# Substitution by substitution: a minibinder against a Rhizoctonia solani protein

The target is an NmrA-like domain-containing protein from Rhizoctonia solani, possibly just one domain of it.

Target sequence: MSTKTVALAGANGYVGKAFAKEFLQQGLDLRILTRGESINSAPLQEFKSKGASLHAISYDDEASIVKALQGVDVVVSTVAGTALVSAQVPLIKAAKAAA

Starting binder: MSEEEEEEEIEKRLKELAKRLAKIFKKIRKPYFVQLPFPDSEDPELRRKMLDIFDKTIDEFEKEVQ

In silico complex, binder last:
């Protein structure tokens, strides 16, 4: 059985934390996309200890996101709606490029 | 309904939505992108409305995957 790889953006947020917990519990291969300055946060380090991988990206660097998305089966974005231009648009562009 | 009860209800719905998504993801056969933006608000009525939108989004995603 091939385990599905899920890339999750926004795992530090209210929705993202709930989704990260459940995706790990359900046995998915969880890849958390986060800015480098956030990678050492307590919630993300806890997810890492439970089996998630943490991938540093820059939303100003499409190539960093494309690299993190290689081999991913699904991208889930739970970033806030106020981050439309700063995060959602770069994520969409990178996801299209990685497909 | 108390604030604690409303928060518990919303968290339960979030868990069920995530569980539902995880089950769909186990069946996918090509790459997908799913956007579930959530408002930066603690208002439980707004949060419940956004969860209703998540429900519809996941319904449409499930149809697309089949």
């Amino acid at each position: 059985m091939s385990t599905k790889t899920v890339a999750l953006a926004g795992a530090n947020g209210y929705v993202g934390k709930a989704f990260a917990k459940e995706f790990l519990q359900q046995g998915l291969d969880l890849r958390i996309l986060t800015r480098g300055e956030s990678i050492n946060s307590a919630p993300l380090q806890e997810f890492k200890s439970k089996g998630a991988s943490l991938h540093a990206i820059s939303y100003d660097d499409e190539a960093s996101i494309v690299k993190a998305l290689q081999g991913v089966d699904v991208v889930v974005s739970t970033v806030a709606g106020t981050a439309l231009v700063s995060a959602q648009v770069p994520l969409i562009k990178a996801a299209k490029a990685a497909a | 309904m108390s604030e604690e009860e409303e928060e518990e209800e919303i968290e339960k719905r979030l868990k069920e939505l995530a569980k539902r998504l995880a089950k769909i993801f186990k069946k996918i056969r090509k790459p997908y992108f799913v956007q579930l933006p959530f408002p930066d608000s603690e208002d439980p009525e707004l949060r419940r409305k956004m969860l209703d939108i998540f429900d519809k989004t996941i319904d449409e995603f499930e149809k697309e995957v089949q």

Every structure and every change in binding described here is a computed prediction, with nothing measured at the bench.

## Trial 1: K19→Y/I28→D

Binder K19, in the first helix, lies against target E22. Binder I28, in the following loop, rests on target K4, D73 and V74 and hydrogen-bonds to K4 through its backbone.

The modelled interface deteriorates relative to the starting design, which remains the running best. Y19 reaches target E22 and Q26, while D28 keeps only the backbone bond. Replacing a branched hydrocarbon with a carboxylate near target D73 is a plausible cost, as is removing a positive charge beside E22. The trial cannot separate the two.

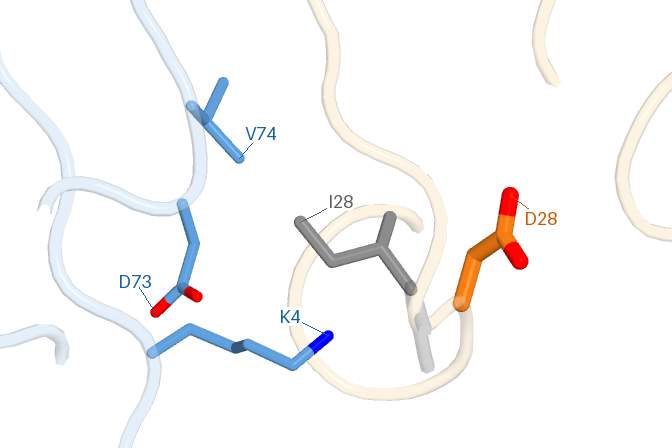
Binder I28→D beside target K4, D73 and V74, with the old side chain gray, the new one orange and target residues blue. The close-ups each come from a single predicted structure, whose polar contacts are dashed; the text follows the consensus of the predictions, so the two can differ.

## Trial 2: L14→G

Binder L14, also in the first helix, covers target Y14, V15 and A18.

By the model, the glycine variant is about as likely to bind, and it is not kept. G14 only grazes target A18 and F19, and binder I10 and R47 lose touch with target Y14. Meanwhile binder E11 gains a salt bridge to target K21, and binder L17 meets target F19. These gains may offset the missing leucine, a reminder that a well-connected residue can still be dispensable.

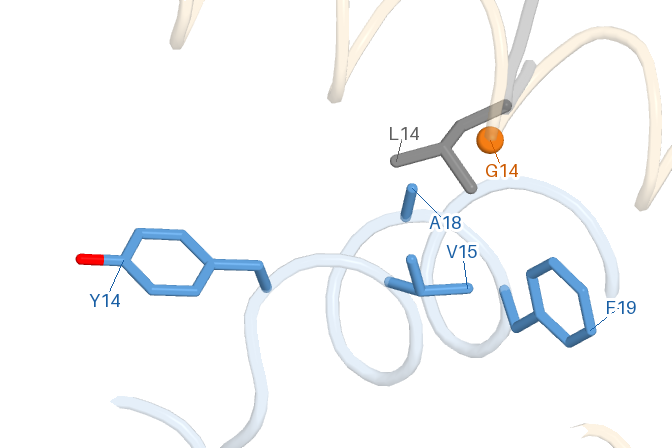
Binder L14→G with target Y14, V15, A18 and F19.

## Trial 3: V34→Y

Binder V34 sits in the binder's strand, where its backbone hydrogen-bonds to the backbone of target V75 and S77.

The modelled interface deteriorates sharply. Y34 retains those bonds, so the contacts do not explain the drop. Valine is compact and favors strands, and one possibility is that a tyrosine ring fits poorly where the two strands meet.

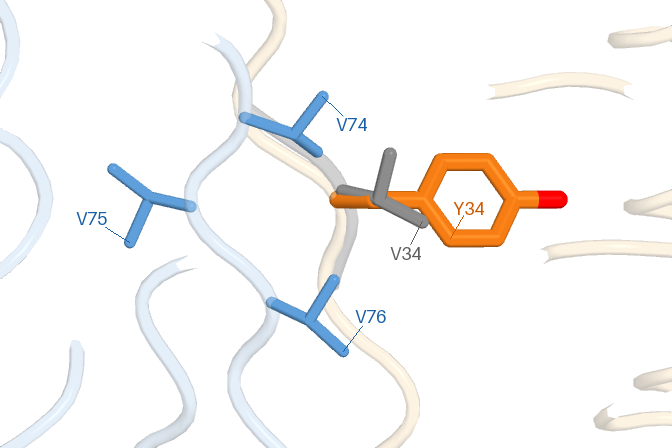
Binder V34→Y next to target V74, V75 and V76.

## Trial 4: K15→R/L36→E

Binder K15 touches target E22 from the first helix. Binder L36, just past the strand, leans on target F19 and shares a backbone hydrogen bond with S77.

This pair is less likely to bind, by the model. R15 makes a salt bridge with target E22 and a hydrogen bond to Q25. E36 keeps the backbone bond but trades F19 for target V15 and T78. Putting a charge into these largely nonpolar surroundings may cost more than the arginine gains, though neither substitution is tested alone.

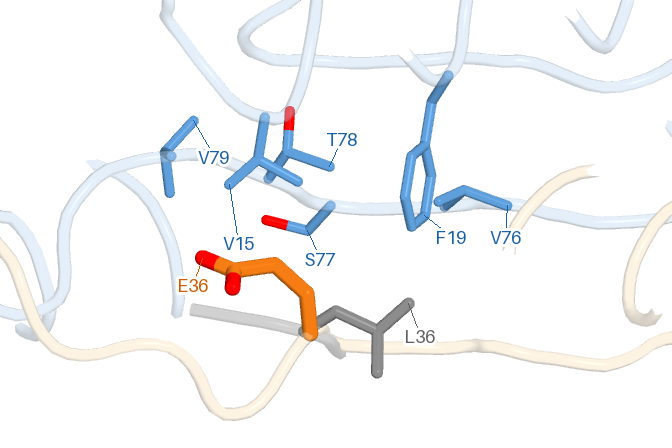
Binder L36→E among target V15, F19, V76, S77, T78 and V79.

## Trial 5: K26→D

At the end of the first helix, binder K26 hydrogen-bonds to both the backbone and side chain of target Q26, and lies along Q26 and L28.

With aspartate here, the modelled interface deteriorates. D26 loses all of those contacts and merely brushes target K4. The likely reason is that lysine offers a long nonpolar stem tipped with a hydrogen-bond donor, and the short, negative aspartate supplies neither.

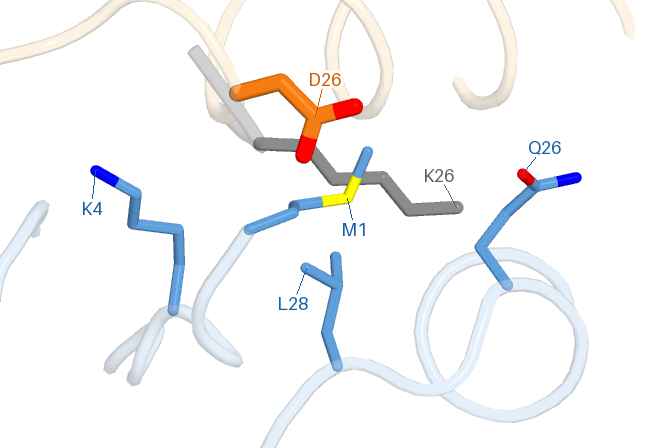
Binder K26→D with target M1, K4, Q26 and L28.

## Trial 6: L36→M

Binder L36 is the loop residue that touches target F19 and pairs its backbone with S77.

The modelled interface is essentially unchanged, so the running best keeps its leucine. M36 preserves both interactions. Alongside the glutamate of trial 4, this suggests that nonpolar character matters more here than exact shape.

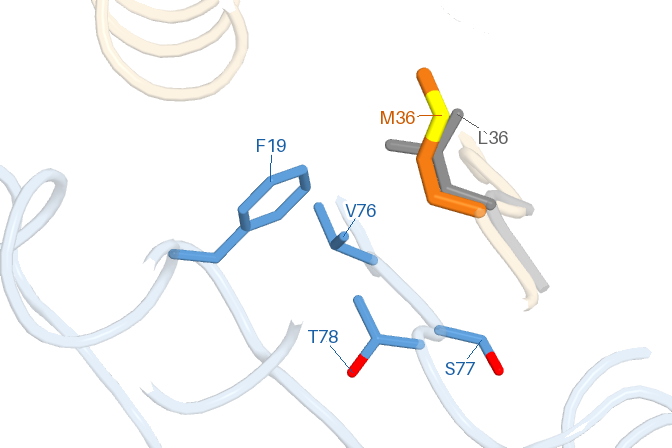
Binder L36→M with target F19, V76, S77 and T78.

## Trial 7: Y32→F/V34→A

Both binder residues pair with the target's strand edge through their backbones, Y32 with target D73 and V75, and V34 with V75 and S77.

The model finds this variant far less likely to bind. The binder settles into an altered position, with F32 now bonded to target S77 and touching I92, and A34 bonded to V75. Alanine favors strands less than valine and fills less space, which could loosen the original pairing, although the loss of the tyrosine hydroxyl may contribute. Backbone bonds appear to depend on the side chains that hold them in register.

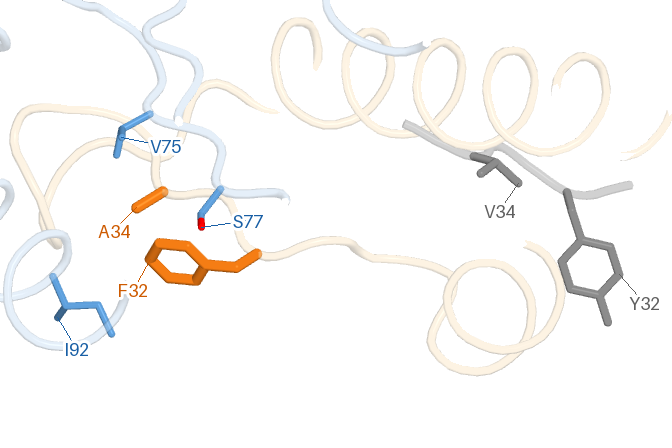
Binder Y32→F/V34→A with target V75, S77 and I92, the old binder laid onto the new pose.

## Trial 8: F25→T

Binder F25 extends from the first helix into a hydrophobic patch formed by target V6, F23, L28, V74 and V76.

A large deterioration of the modelled interface follows. T25 still reaches target L28 and V74, but no longer V6, F23 or V76. Threonine is probably too small and too polar to cover this patch, which spans both helix and strands of the target.

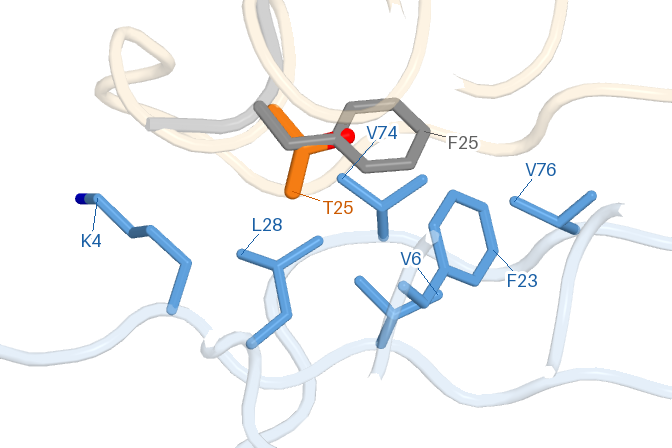
Binder F25→T with target K4, V6, F23, L28, V74 and V76.

## Trial 9: K15→H/R47→I

Binder K15 contacts target E22, and binder R47, in the second helix, contacts target Y14.

The pair makes binding less likely, by the model. H15 hydrogen-bonds to target E22 and touches A18 and K21, while I47 still meets Y14. Elsewhere, binder L14 loses target A18 and binder F54 loses target V15. Slightly disturbed packing or the removal of positive charge could be responsible, but the contacts single out neither substitution.

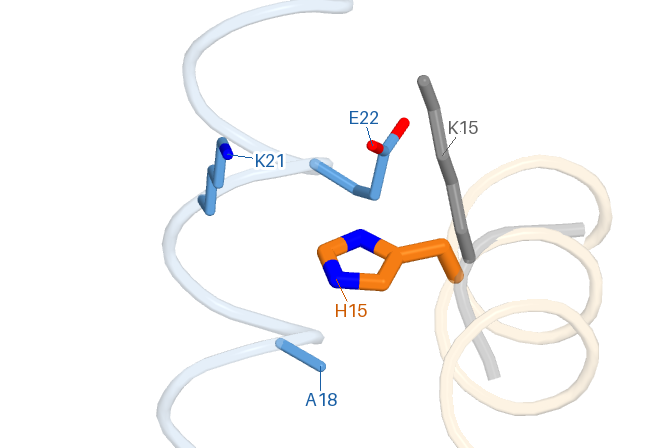
Binder K15→H with target A18, K21 and E22.

## Trial 10: P31→F/F33→V

Binder P31, just before the strand, makes only glancing contact with target V72 and D73. Binder F33, within the strand, spreads across target V75, S77, L91, I92 and A95.

The modelled interface improves, and both substitutions enter the running best. F31 lies against target V72, D73, V75, A95 and A99, while the smaller V33 holds on to V75 and I92. In effect, the aromatic ring moves along the binder to cover a nonpolar surface that proline hardly used. Valine may make room for it while suiting the strand, but the credit belongs to the pair.

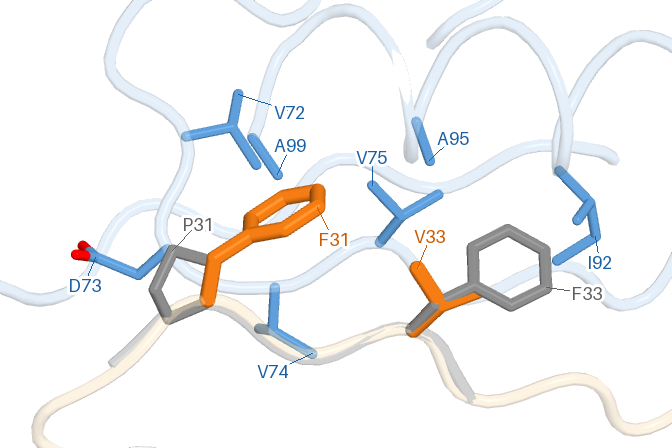
Binder P31→F/F33→V with target V72, D73, V74, V75, I92, A95 and A99.

## Trial 11: A18→R

Binder A18, midway along the first helix, sits against target F19 and E22.

By the model, arginine makes the design much less likely to bind than the new running best. R18 touches target A18, F19 and E22, yet forms no salt bridge with the glutamate. Nearby, binder I10, L14 and K19 lose their contacts with target Y14, A18 and E22, respectively. The long, charged side chain probably crowds a place where the helices approach closely.

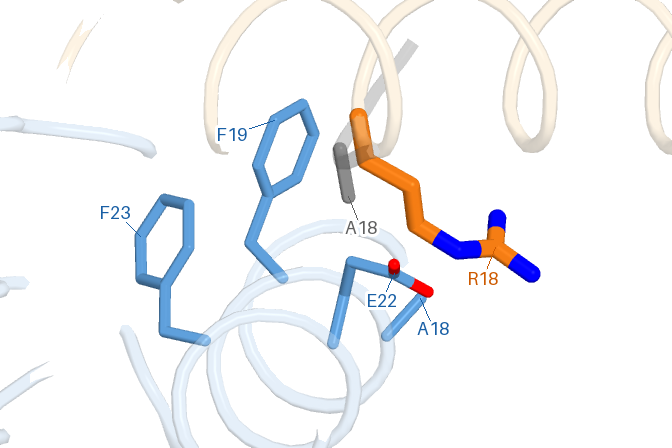
Binder A18→R with target A18, F19, E22 and F23.

## Trial 12: I10→W/I28→P

Binder I10 touches target Y14 near the start of the first helix. Binder I28 has its backbone bond to target K4 and its contacts with K4, D73 and V74.

Here the modelled interface deteriorates greatly. W10 hydrogen-bonds to target Y14 and reaches V15, but P28 scarcely meets K4, and the backbone bonding to K4 passes to binder K27 and R29. Proline restricts the backbone and may reshape this loop. That would fit trial 1, which also removed I28, although the bulky tryptophan could share the blame.

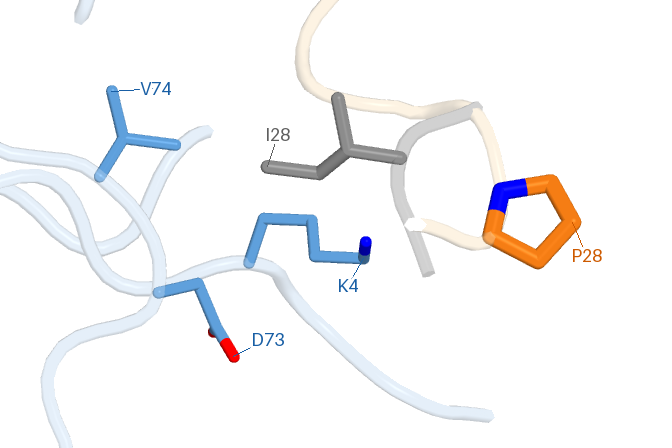
Binder I28→P beside target K4, D73 and V74.

## Trial 13: F25→I/T57→I

Binder F25 fills the patch of target V6, F23, L28, V74 and V76. Binder T57, in the second helix, has no consistent contact with the target.

The model sees little difference, and neither substitution is carried forward. I25 retains the patch except for V76, which binder L21 now touches, and it also reaches target K4. I57 stays away from the interface. Compared with threonine in trial 8, this suggests that position 25 needs hydrophobic bulk but can manage without a ring, unless I57 compensates indirectly.

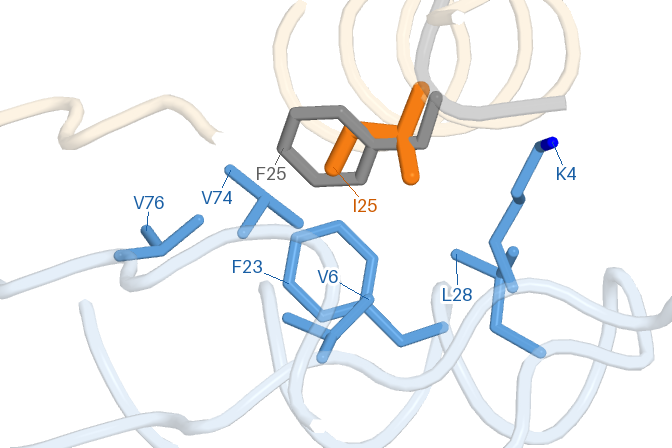
Binder F25→I with target K4, V6, F23, L28, V74 and V76.

## Trial 14: Y32→H

Binder Y32 contributes backbone hydrogen bonds to target D73 and V75.

The modelled interface holds steady, and tyrosine stays in the running best. H32 makes the same bonds, so the position seems to work mainly through its backbone. This points tentatively toward V34→A as the more disruptive substitution in trial 7, though histidine is not a direct test of phenylalanine.

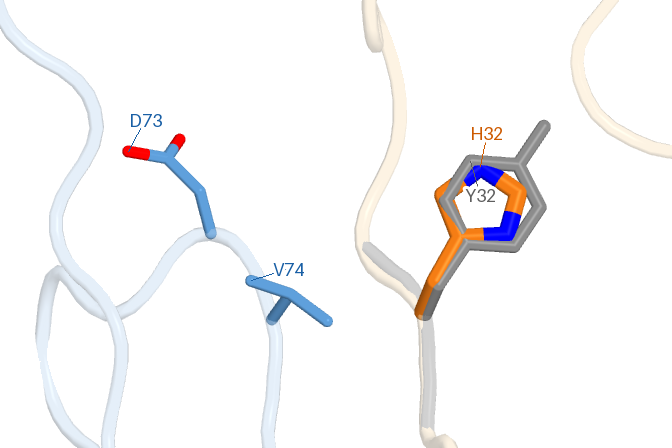
Binder Y32→H next to target D73 and V74.

## Trial 15: I10→N

Binder I10 rests against the ring of target Y14.

The asparagine variant is more likely to bind, by the model, and becomes the running best. N10 itself has only faint contact with Y14, but binder L14 gains target F19 and binder A22 gains target F23. A smaller, polar residue may let the helix settle more closely. This is uncertain, since the A22 contact also appears in several variants that bring no improvement.

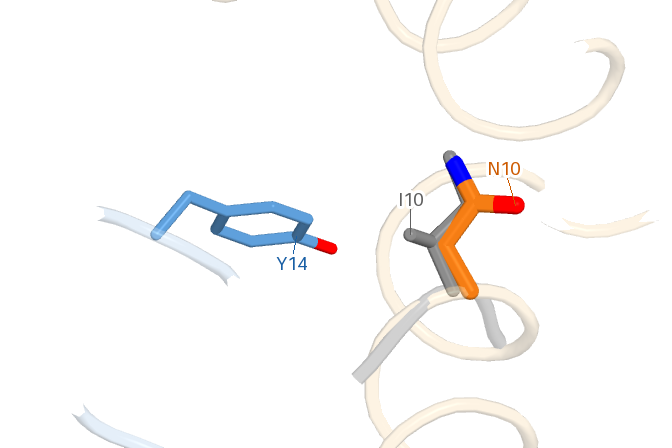
Binder I10→N beside target Y14.

## Trial 16: A18→R

The substitution from trial 11 is now made in the running best that carries N10, where binder A18 still meets target F19 and E22.

The modelled interface deteriorates severely. The binder adopts a different placement, in which R18 has no lasting contact with the target. As before, the likeliest reading is that the original arrangement leaves too little room for arginine.

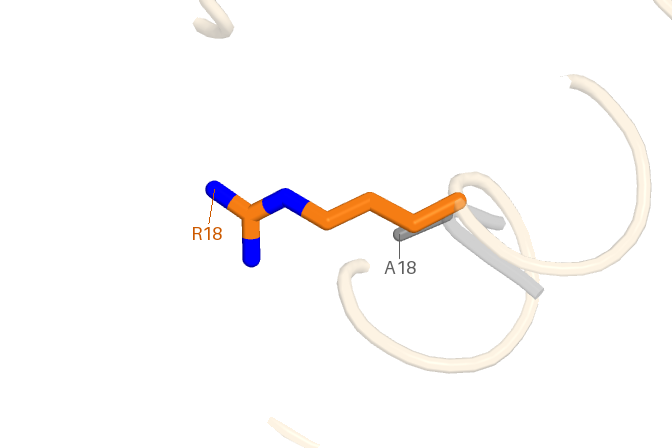
Binder A18→R, with the old binder laid onto the new pose and no target residue near enough to draw.

## Trial 17: A18→R/Y32→H

This trial replaces both binder A18, which faces target F19 and E22, and binder Y32, whose backbone pairs with target D73 and V75.

Binding is far less likely, by the model. H32 keeps the strand bonds, and R18 touches target A18, F19 and E22, while binder L21 loses target F23 and binder E7 loses its hydrogen bond to target Y14. Histidine alone was neutral in trial 14 and arginine alone was damaging twice, so arginine is the probable cause.

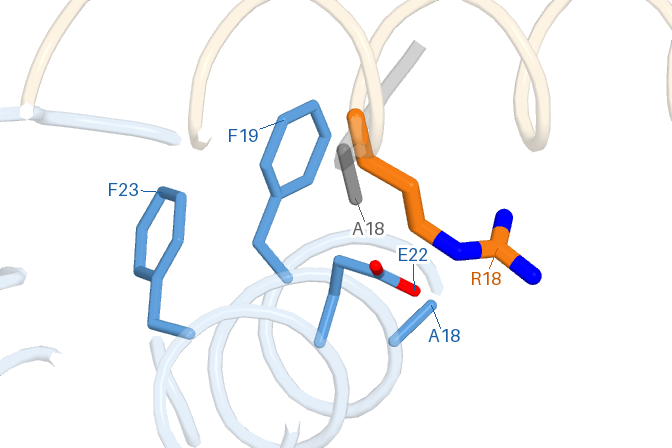
Binder A18→R among target A18, F19, E22 and F23.

## What the target wants from a binder

The best design overall comes from trial 15. It carries I10→N/P31→F/F33→V, and its predicted interface is confident and improved over the start.

Final binder: MSEEEEEEENEKRLKELAKRLAKIFKKIRKFYVVQLPFPDSEDPELRRKMLDIFDKTIDEFEKEVQ

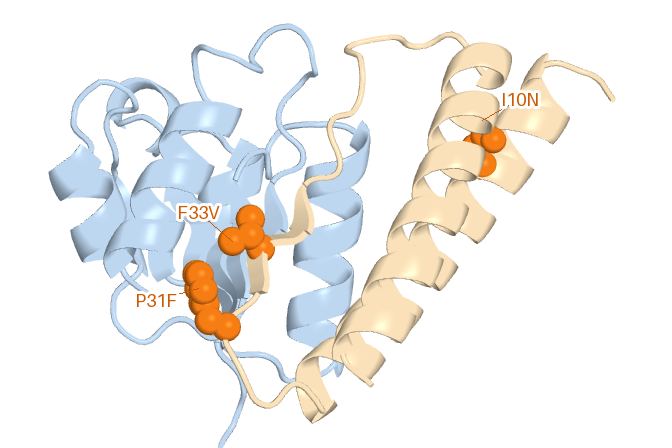
The final complex, with the target pale blue, the binder pale orange and the side chains that differ from the start as orange spheres.

The predictions favor a binder that lays a helix across the target's hydrophobic face and pairs a strand with target D73, V75 and S77. Along the helix, they favor a small residue at binder position 18, against target F19 and E22, and a large hydrophobic one at 25, over target V6, F23, L28 and V74. Lysine at 26 suits target Q26, and isoleucine at 28 appears to suit K4, D73 and V74. At position 10, asparagine is preferred to isoleucine, while position 14 tolerates even glycine.

Around the strand, the predictions favor F31 together with V33, covering target V75, I92, A95 and A99. Binder position 32 accepts tyrosine or histidine, 34 is best left as valine, and 36 takes leucine or methionine against target F19.

The clearest things to avoid in the binder are arginine at 18, threonine at 25, aspartate at 26 and tyrosine at 34. Aspartate or proline at 28, alanine at 34 and glutamate at 36 are also suspect, though each is seen only alongside another substitution. Throughout, added hydrogen bonds and salt bridges do not by themselves improve the prediction, and well-fitted nonpolar packing beside an intact strand pairing appears to matter more.